Mutating an antibody against a PRC-barrel protein

The target was a PRC-barrel domain-containing protein from Halobacteria.

Target sequence: MSATVFLDSSMDGDTSIECTTAKVMGNVVWAVPEDDGRERVIPLSNVTGLAGDVVEQEVDEVEYPGGRVTELVTHLS

Starting antibody Fv, with each chain numbered sequentially: VH: EVQLVESGAEVKKPGASVKVSCKASGYTFTDYIMHWVRQAPGQRLEWMGWILFEVGFAKYSQKFQDRVTITRDTSASTAYMELSSLRSEDTAIYYCARSKVSIDTSGTMSLDDPFDYWGQGTLVTVSS VL: QSALTQPASVSGSPGQSITISCTGTSSDIGGYDFVSWFQQHPGKAPKLMLYDVSKRASGVSSRFSGSKSGNTASLTISGLQAEDEADYYCSSRAKNGGNVFGGGTKLTVL

All structures and effects on binding described here were computed, and none has been tested experimentally.

The first step was heavy-chain S110T, in CDR-H3, where the serine hydrogen-bonded to and rested against the target's Arg40. The mutation was expected to enhance affinity and was kept in the parent sequence. Threonine preserved both interactions and also packed against the target's Arg38, probably helped by its extra methyl group.

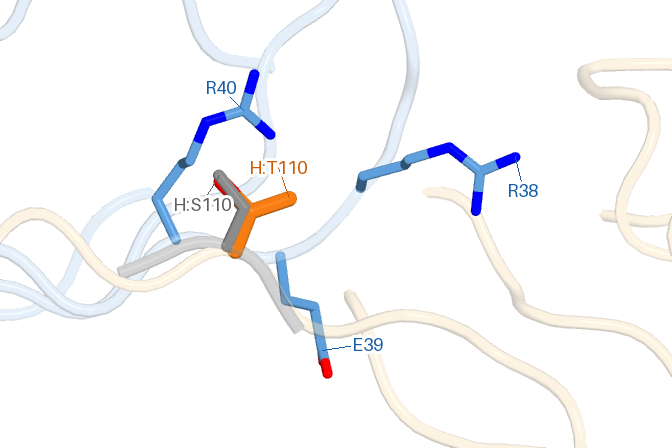
Heavy-chain S110T, with the old side chain in gray, the new one in orange, and target Arg38, Glu39 and Arg40 in blue. Dashes in these pictures mark polar contacts in a single prediction; the text goes by what most predictions agree on, which may be fewer bonds.

Next came heavy-chain D112N+D113G with light-chain R93Y. Both aspartates formed salt bridges with the target's Arg38, and the arginine formed one with its Glu39. This variant came out far behind in the prediction. Asn112 and Gly113 made no lasting contact, while Tyr93 settled against target Gly37 and hydrogen-bonded to its backbone. Removing three charge pairs at once was the likely cost, though no single mutation could be blamed.

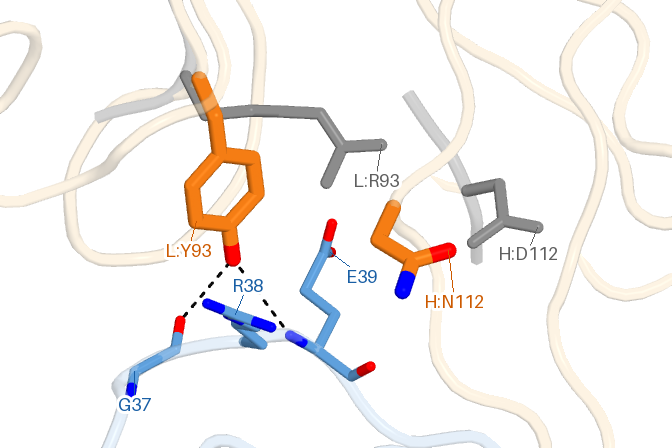
Light-chain R93Y and heavy-chain D112N near target Gly37, Arg38 and Glu39, with the old binder overlaid on the new pose.

Heavy-chain L52T+L111E+D112E replaced Leu52, which lay against target Val41, and Asp112, a partner of Arg38. It also replaced Leu111, which packed on target Glu39 and shared a backbone hydrogen bond with it. The result was a much poorer predicted binder. Thr52 lost contact, and Glu112 held Arg38 only through a backbone hydrogen bond. Glu111 kept the backbone pairing but put a negative charge beside Glu39, so repulsion may have added to those losses.

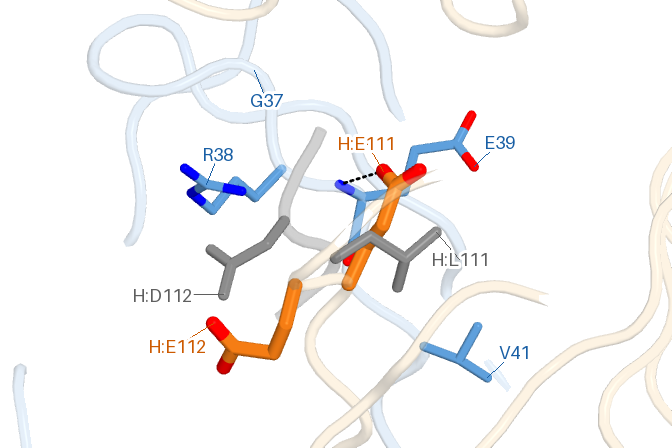
Heavy-chain L111E+D112E beside target Arg38, Glu39 and Val41.

Heavy-chain L111H then changed only the leucine that sat against target Glu39. It was expected to reduce affinity sharply. Histidine still packed on Glu39 and hydrogen-bonded to it, but the backbone-to-backbone bond was gone. This suggested that leucine suited the local fit in a way that a new polar contact could not replace.

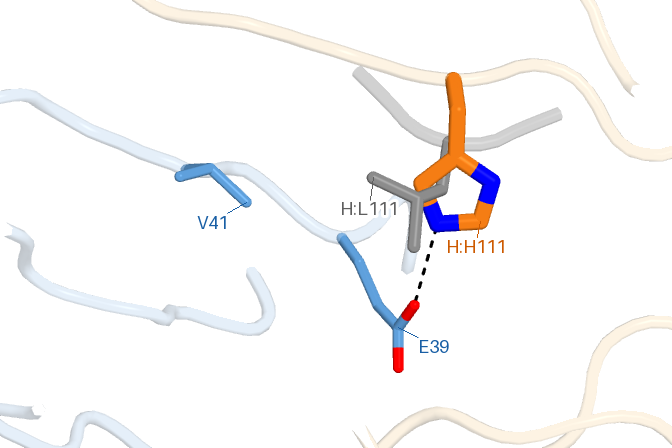
Heavy-chain L111H with target Glu39 and Val41.

Heavy-chain F57L+S106G+D113G followed. Phe57, in CDR-H2, covered the target's Met25, Trp30 and Val41, Ser106 grazed its Asn46, and Asp113 paired with its Arg38. The combination came out ahead in the prediction and became the parent sequence. Leu57 retained only Met25, Gly106 brushed Pro43 and Asn46, and Gly113 gave up the salt bridge. Heavy-chain Asp112 and light-chain Asp33 gained backbone hydrogen bonds to Arg38, and light-chain Lys95 reached target Thr20, although Thr110 lost its packing on Arg38. The glycines may have let CDR-H3 settle differently, but the three effects could not be separated.

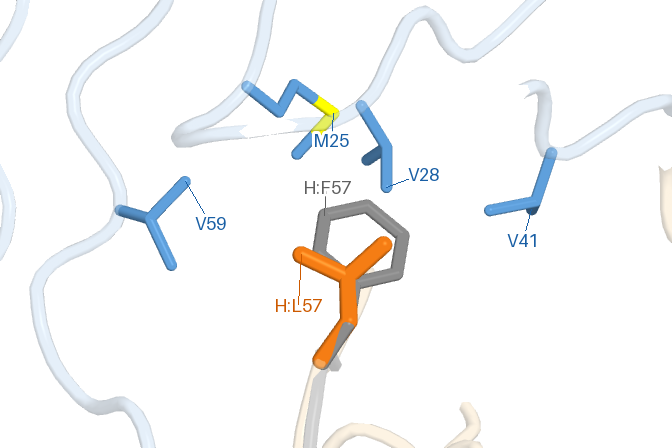
Heavy-chain F57L near target Met25, Val28 and Val41, with the old binder overlaid on the new pose.

Light-chain N96D altered a CDR-L3 residue that only skimmed the target's Thr21, Trp30 and Val32. It ranked level with the parent sequence, which stayed in place. Aspartate made the same faint contacts, apparently too peripheral for its charge to matter.

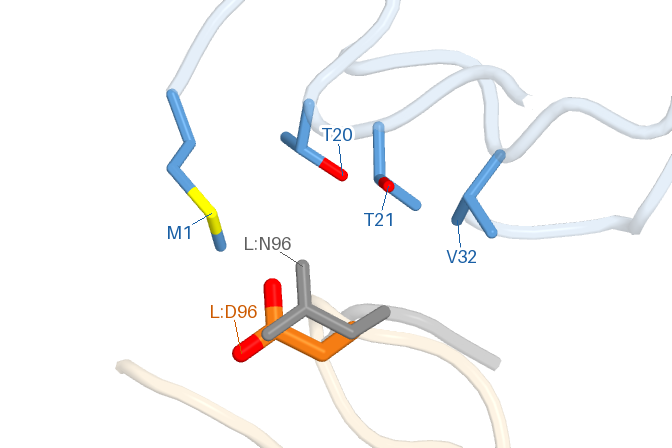
Light-chain N96D near target Thr20, Thr21 and Val32.

The next step combined heavy-chain D112R with light-chain Y32N+G98R. Asp112 had a backbone hydrogen bond to target Arg38, Tyr32 lay over Asp36 and Gly37, and Gly98 just reached Glu39. The variant ranked far worse. The pose shifted, and although Arg112 kept the backbone bond, neither new light-chain residue held on to the target. A positive charge near Arg38 and the loss of the tyrosine's packing were both plausible contributors.

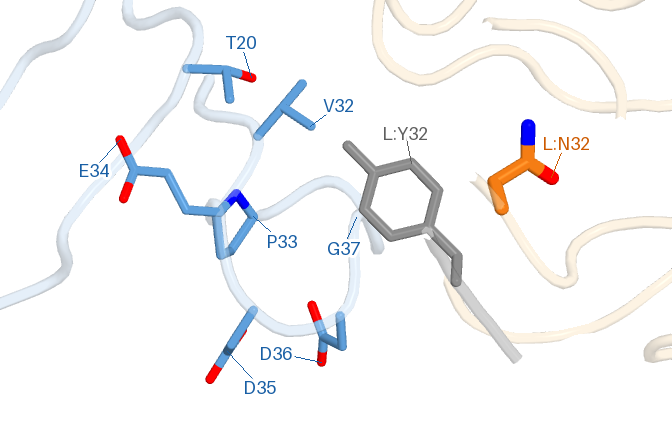
Light-chain Y32N beside the target stretch from Val32 to Gly37.

Heavy-chain L57S+L111F with light-chain G98K changed the residue touching target Met25 and two residues next to Glu39. It fell far behind in the prediction. No reliable binding pose emerged, leaving no contacts to interpret. The earlier histidine result made the loss of Leu111 a suspect.

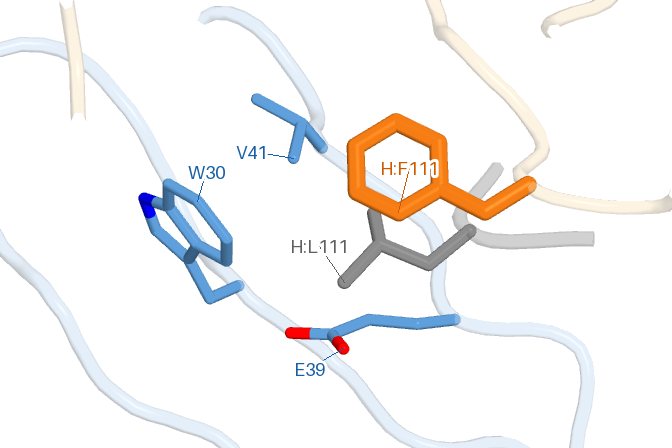
Heavy-chain L111F with target Trp30, Glu39 and Val41.

Heavy-chain G56A+L57V was then paired with light-chain Y32M. Gly56 skirted the target's Glu61 and Glu63, Leu57 met Met25, and Tyr32 covered Asp36 and Gly37. Predicted affinity was about unchanged, and the set was not kept. In a shifted pose, Ala56 made no stable contact, Val57 grazed target Val28, and Met32 still packed on Gly37. Heavy-chain Lys59 also moved away from the target's like-charged Lys23, which may have offset the thinner packing.

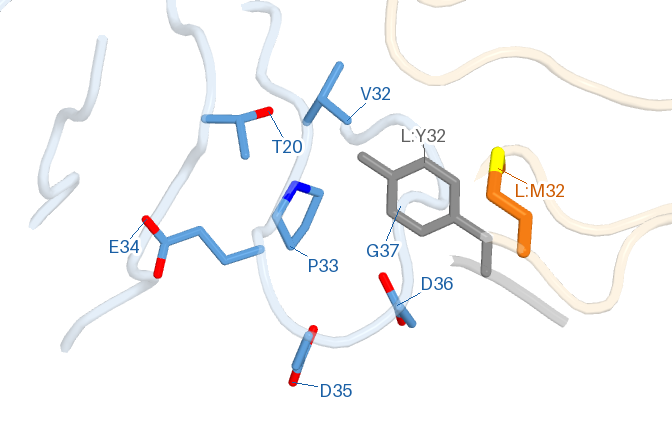
Light-chain Y32M beside the target stretch from Val32 to Gly37.

Heavy-chain D104Y put an aromatic ring at a CDR-H3 position with no consistent target contact. It was neither a better nor a poorer predicted binder, and was left out. Tyrosine reached target Met11, while heavy-chain Thr108 traded packing on Arg40 for a hydrogen bond to Asn46. The gains and losses may have cancelled.

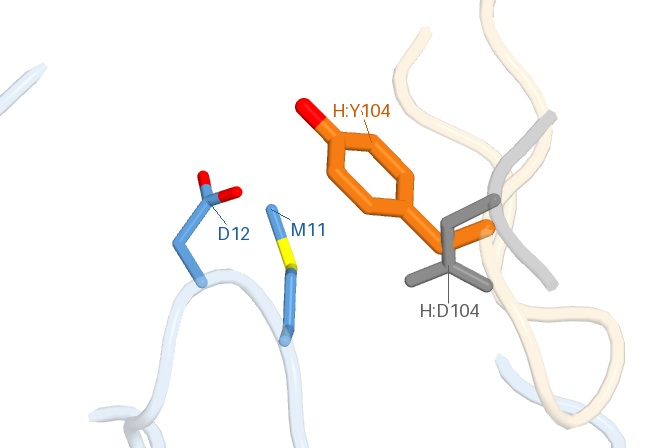
Heavy-chain D104Y near target Met11 and Asp12.

Heavy-chain L57Y with light-chain Y32F+G98R revisited the residues that met target Met25, the Asp36 and Gly37 pair, and Glu39, respectively. The combination was expected to reduce affinity. Tyr57 left Met25 for Val28 and a hydrogen bond to the backbone of Asn27. Phe32 preserved its packing, Arg98 found no partner, and light-chain Asp33 lost its bond to Arg38. Every variant with a large basic residue at light-chain 98 had now fallen behind, hinting at a poor fit, though always alongside other mutations.

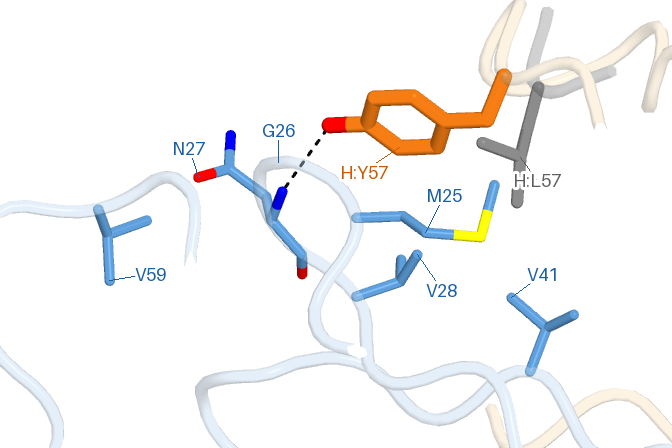
Heavy-chain L57Y near target Met25, Asn27 and Val28.

Light-chain R93K exchanged the arginine that paired with target Glu39 for another basic residue. The prediction put it even with the parent sequence, so arginine stayed. Lysine maintained the salt bridge, suggesting that the charge mattered more than the group carrying it.

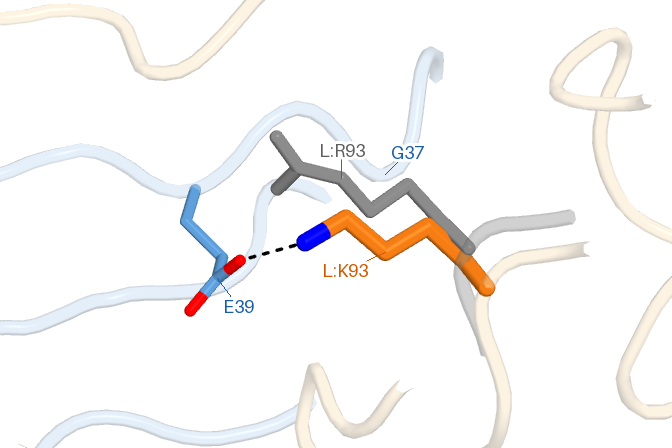
Light-chain R93K with target Gly37 and Glu39.

Heavy-chain T105I changed a CDR-H3 residue that did not regularly touch the target. It ranked about the same and was not adopted. Isoleucine made no regular contact either, so its added hydrophobic surface presumably went unused.

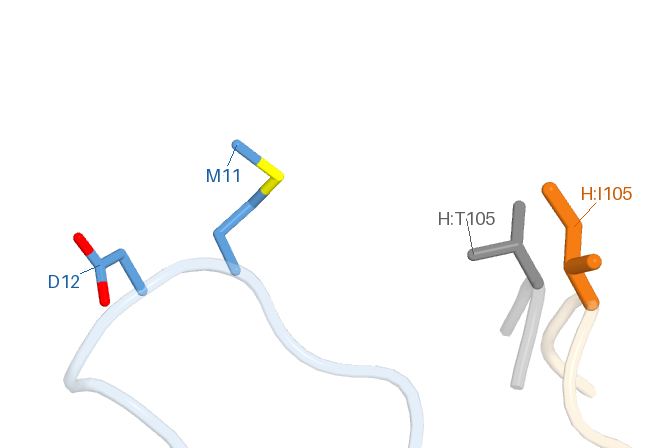
Heavy-chain T105I near target Met11 and Asp12.

Light-chain F34D replaced a ring stacked against target Arg38 with an acid. Little change in affinity was expected, and phenylalanine was retained. Aspartate formed a salt bridge with Arg38, but light-chain Arg93 now sat close to that same positive charge. The new attraction may only have repaid this repulsion and the lost packing.

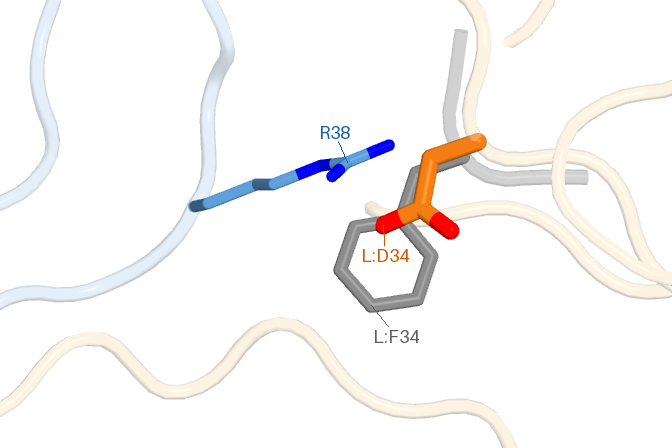
Light-chain F34D with target Arg38.

Light-chain Y32L shortened the side chain lying across target Asp36 and Gly37. It tied with the parent sequence in the prediction and was set aside. Leucine only brushed those two residues, which implied that close packing by the tyrosine was not essential.

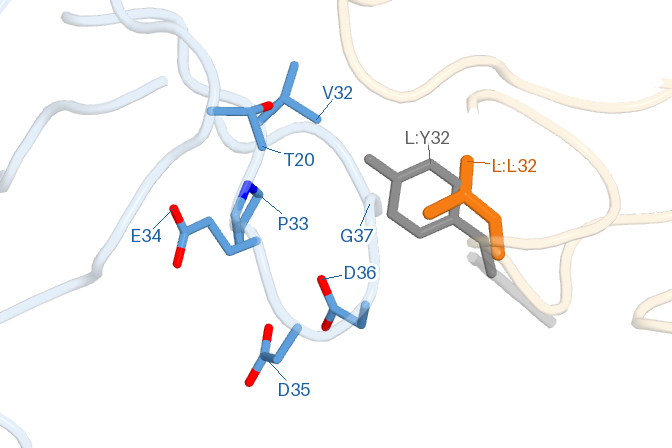
Light-chain Y32L beside the target stretch from Val32 to Gly37.

Light-chain G97S added a side chain where glycine faintly touched the target's Trp30, Val32 and Glu39. The ranking hardly moved, and glycine stayed. Serine made no lasting contact, while neighboring Asn96 came to rest on target Thr21, apparently an even exchange.

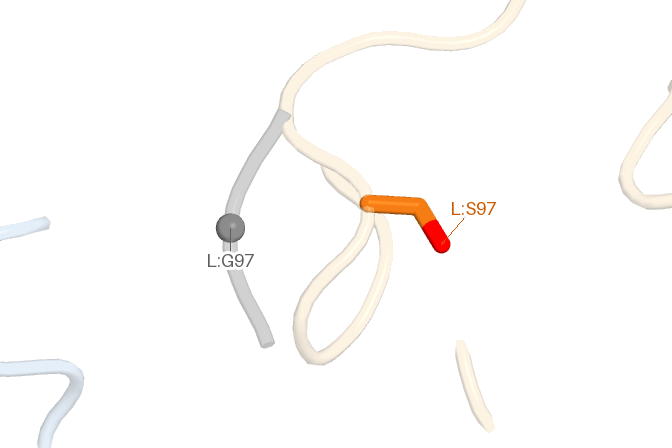
Light-chain G97S, with the old binder overlaid on the new pose and no target residue near enough to draw.

Heavy-chain W50Y swapped the CDR-H2 tryptophan resting on target Trp30 for a smaller ring. It was a comparable predicted binder and was not carried forward. Tyrosine hydrogen-bonded to target Trp30 and Glu39, and those bonds seemed to make up for the lost packing.

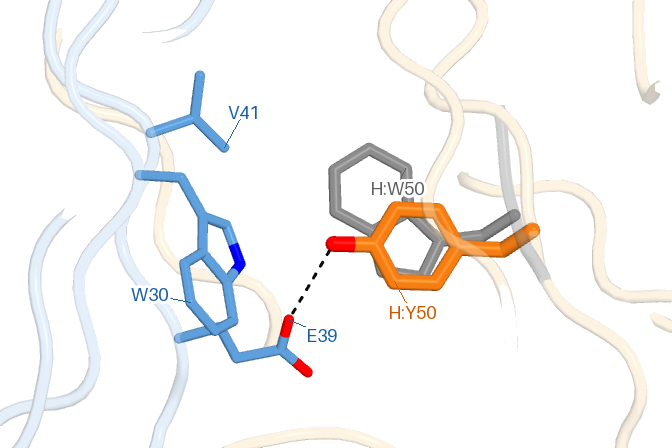
Heavy-chain W50Y with target Trp30, Glu39 and Val41.

Light-chain F34Y added a hydroxyl to the ring against target Arg38. It also ranked level, leaving the parent sequence unchanged. Tyrosine packed on Arg38 as before, and its hydroxyl appeared to add nothing.

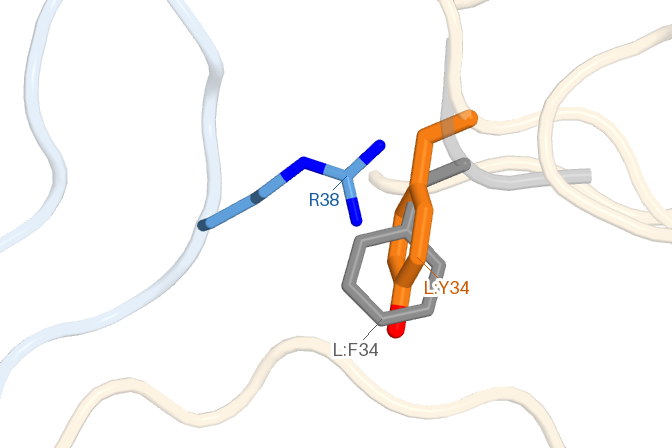
Light-chain F34Y with target Arg38.

The best design overall carried heavy-chain F57L+S106G+S110T+D113G and the original light chain. It ranked far better than the starting antibody, with moderate confidence in the modeled interface.

Final sequences: VH: EVQLVESGAEVKKPGASVKVSCKASGYTFTDYIMHWVRQAPGQRLEWMGWILFEVGLAKYSQKFQDRVTITRDTSASTAYMELSSLRSEDTAIYYCARSKVSIDTGGTMTLDGPFDYWGQGTLVTVSS VL: QSALTQPASVSGSPGQSITISCTGTSSDIGGYDFVSWFQQHPGKAPKLMLYDVSKRASGVSSRFSGSKSGNTASLTISGLQAEDEADYYCSSRAKNGGNVFGGGTKLTVL

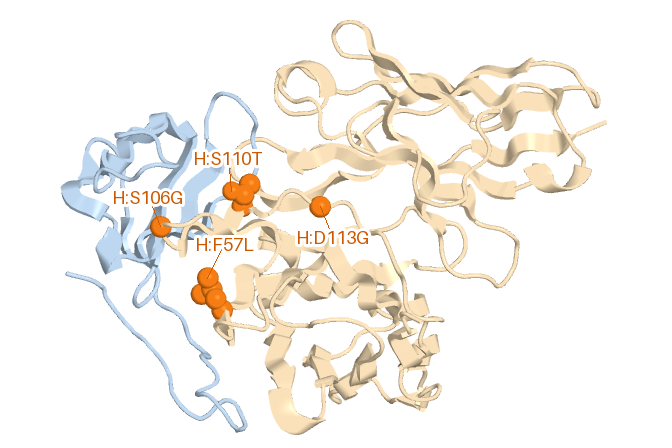
The final complex, with the target in pale blue, the binder in pale orange, and side chains that differ from the start as orange spheres.

The predictions favored a binder built around the target's Arg38 to Ile42 segment. Heavy-chain Met109 and Leu111 paired backbone to backbone with Val41 and Glu39, while Thr108 and Thr110 packed on Arg40. Leucine at 111 and threonine at 110 were the preferences best supported by single mutations. Target Arg38 was held by a salt bridge from light-chain Asp52 and backbone hydrogen bonds from heavy-chain Asp112 and light-chain Asp33, with an aromatic ring or an acid accepted at light-chain 34. Target Glu39 paired equally well with arginine or lysine at light-chain 93.

Around that core, heavy-chain Trp50, Leu52 and Leu57 covered the target's Trp30, Val41 and Met25, and framework Arg72 formed a salt bridge with Glu63. Heavy-chain 50 and light-chain 32 tolerated substitution, and extra hydrophobic bulk at heavy-chain 104 or 105 brought no predicted gain. The predictions argued against replacing heavy-chain Leu111 or stripping several charge pairs at once. Less firmly, since these changes came only in combinations, they also disfavored replacing heavy-chain Asp112 or putting a large basic residue at light-chain 98.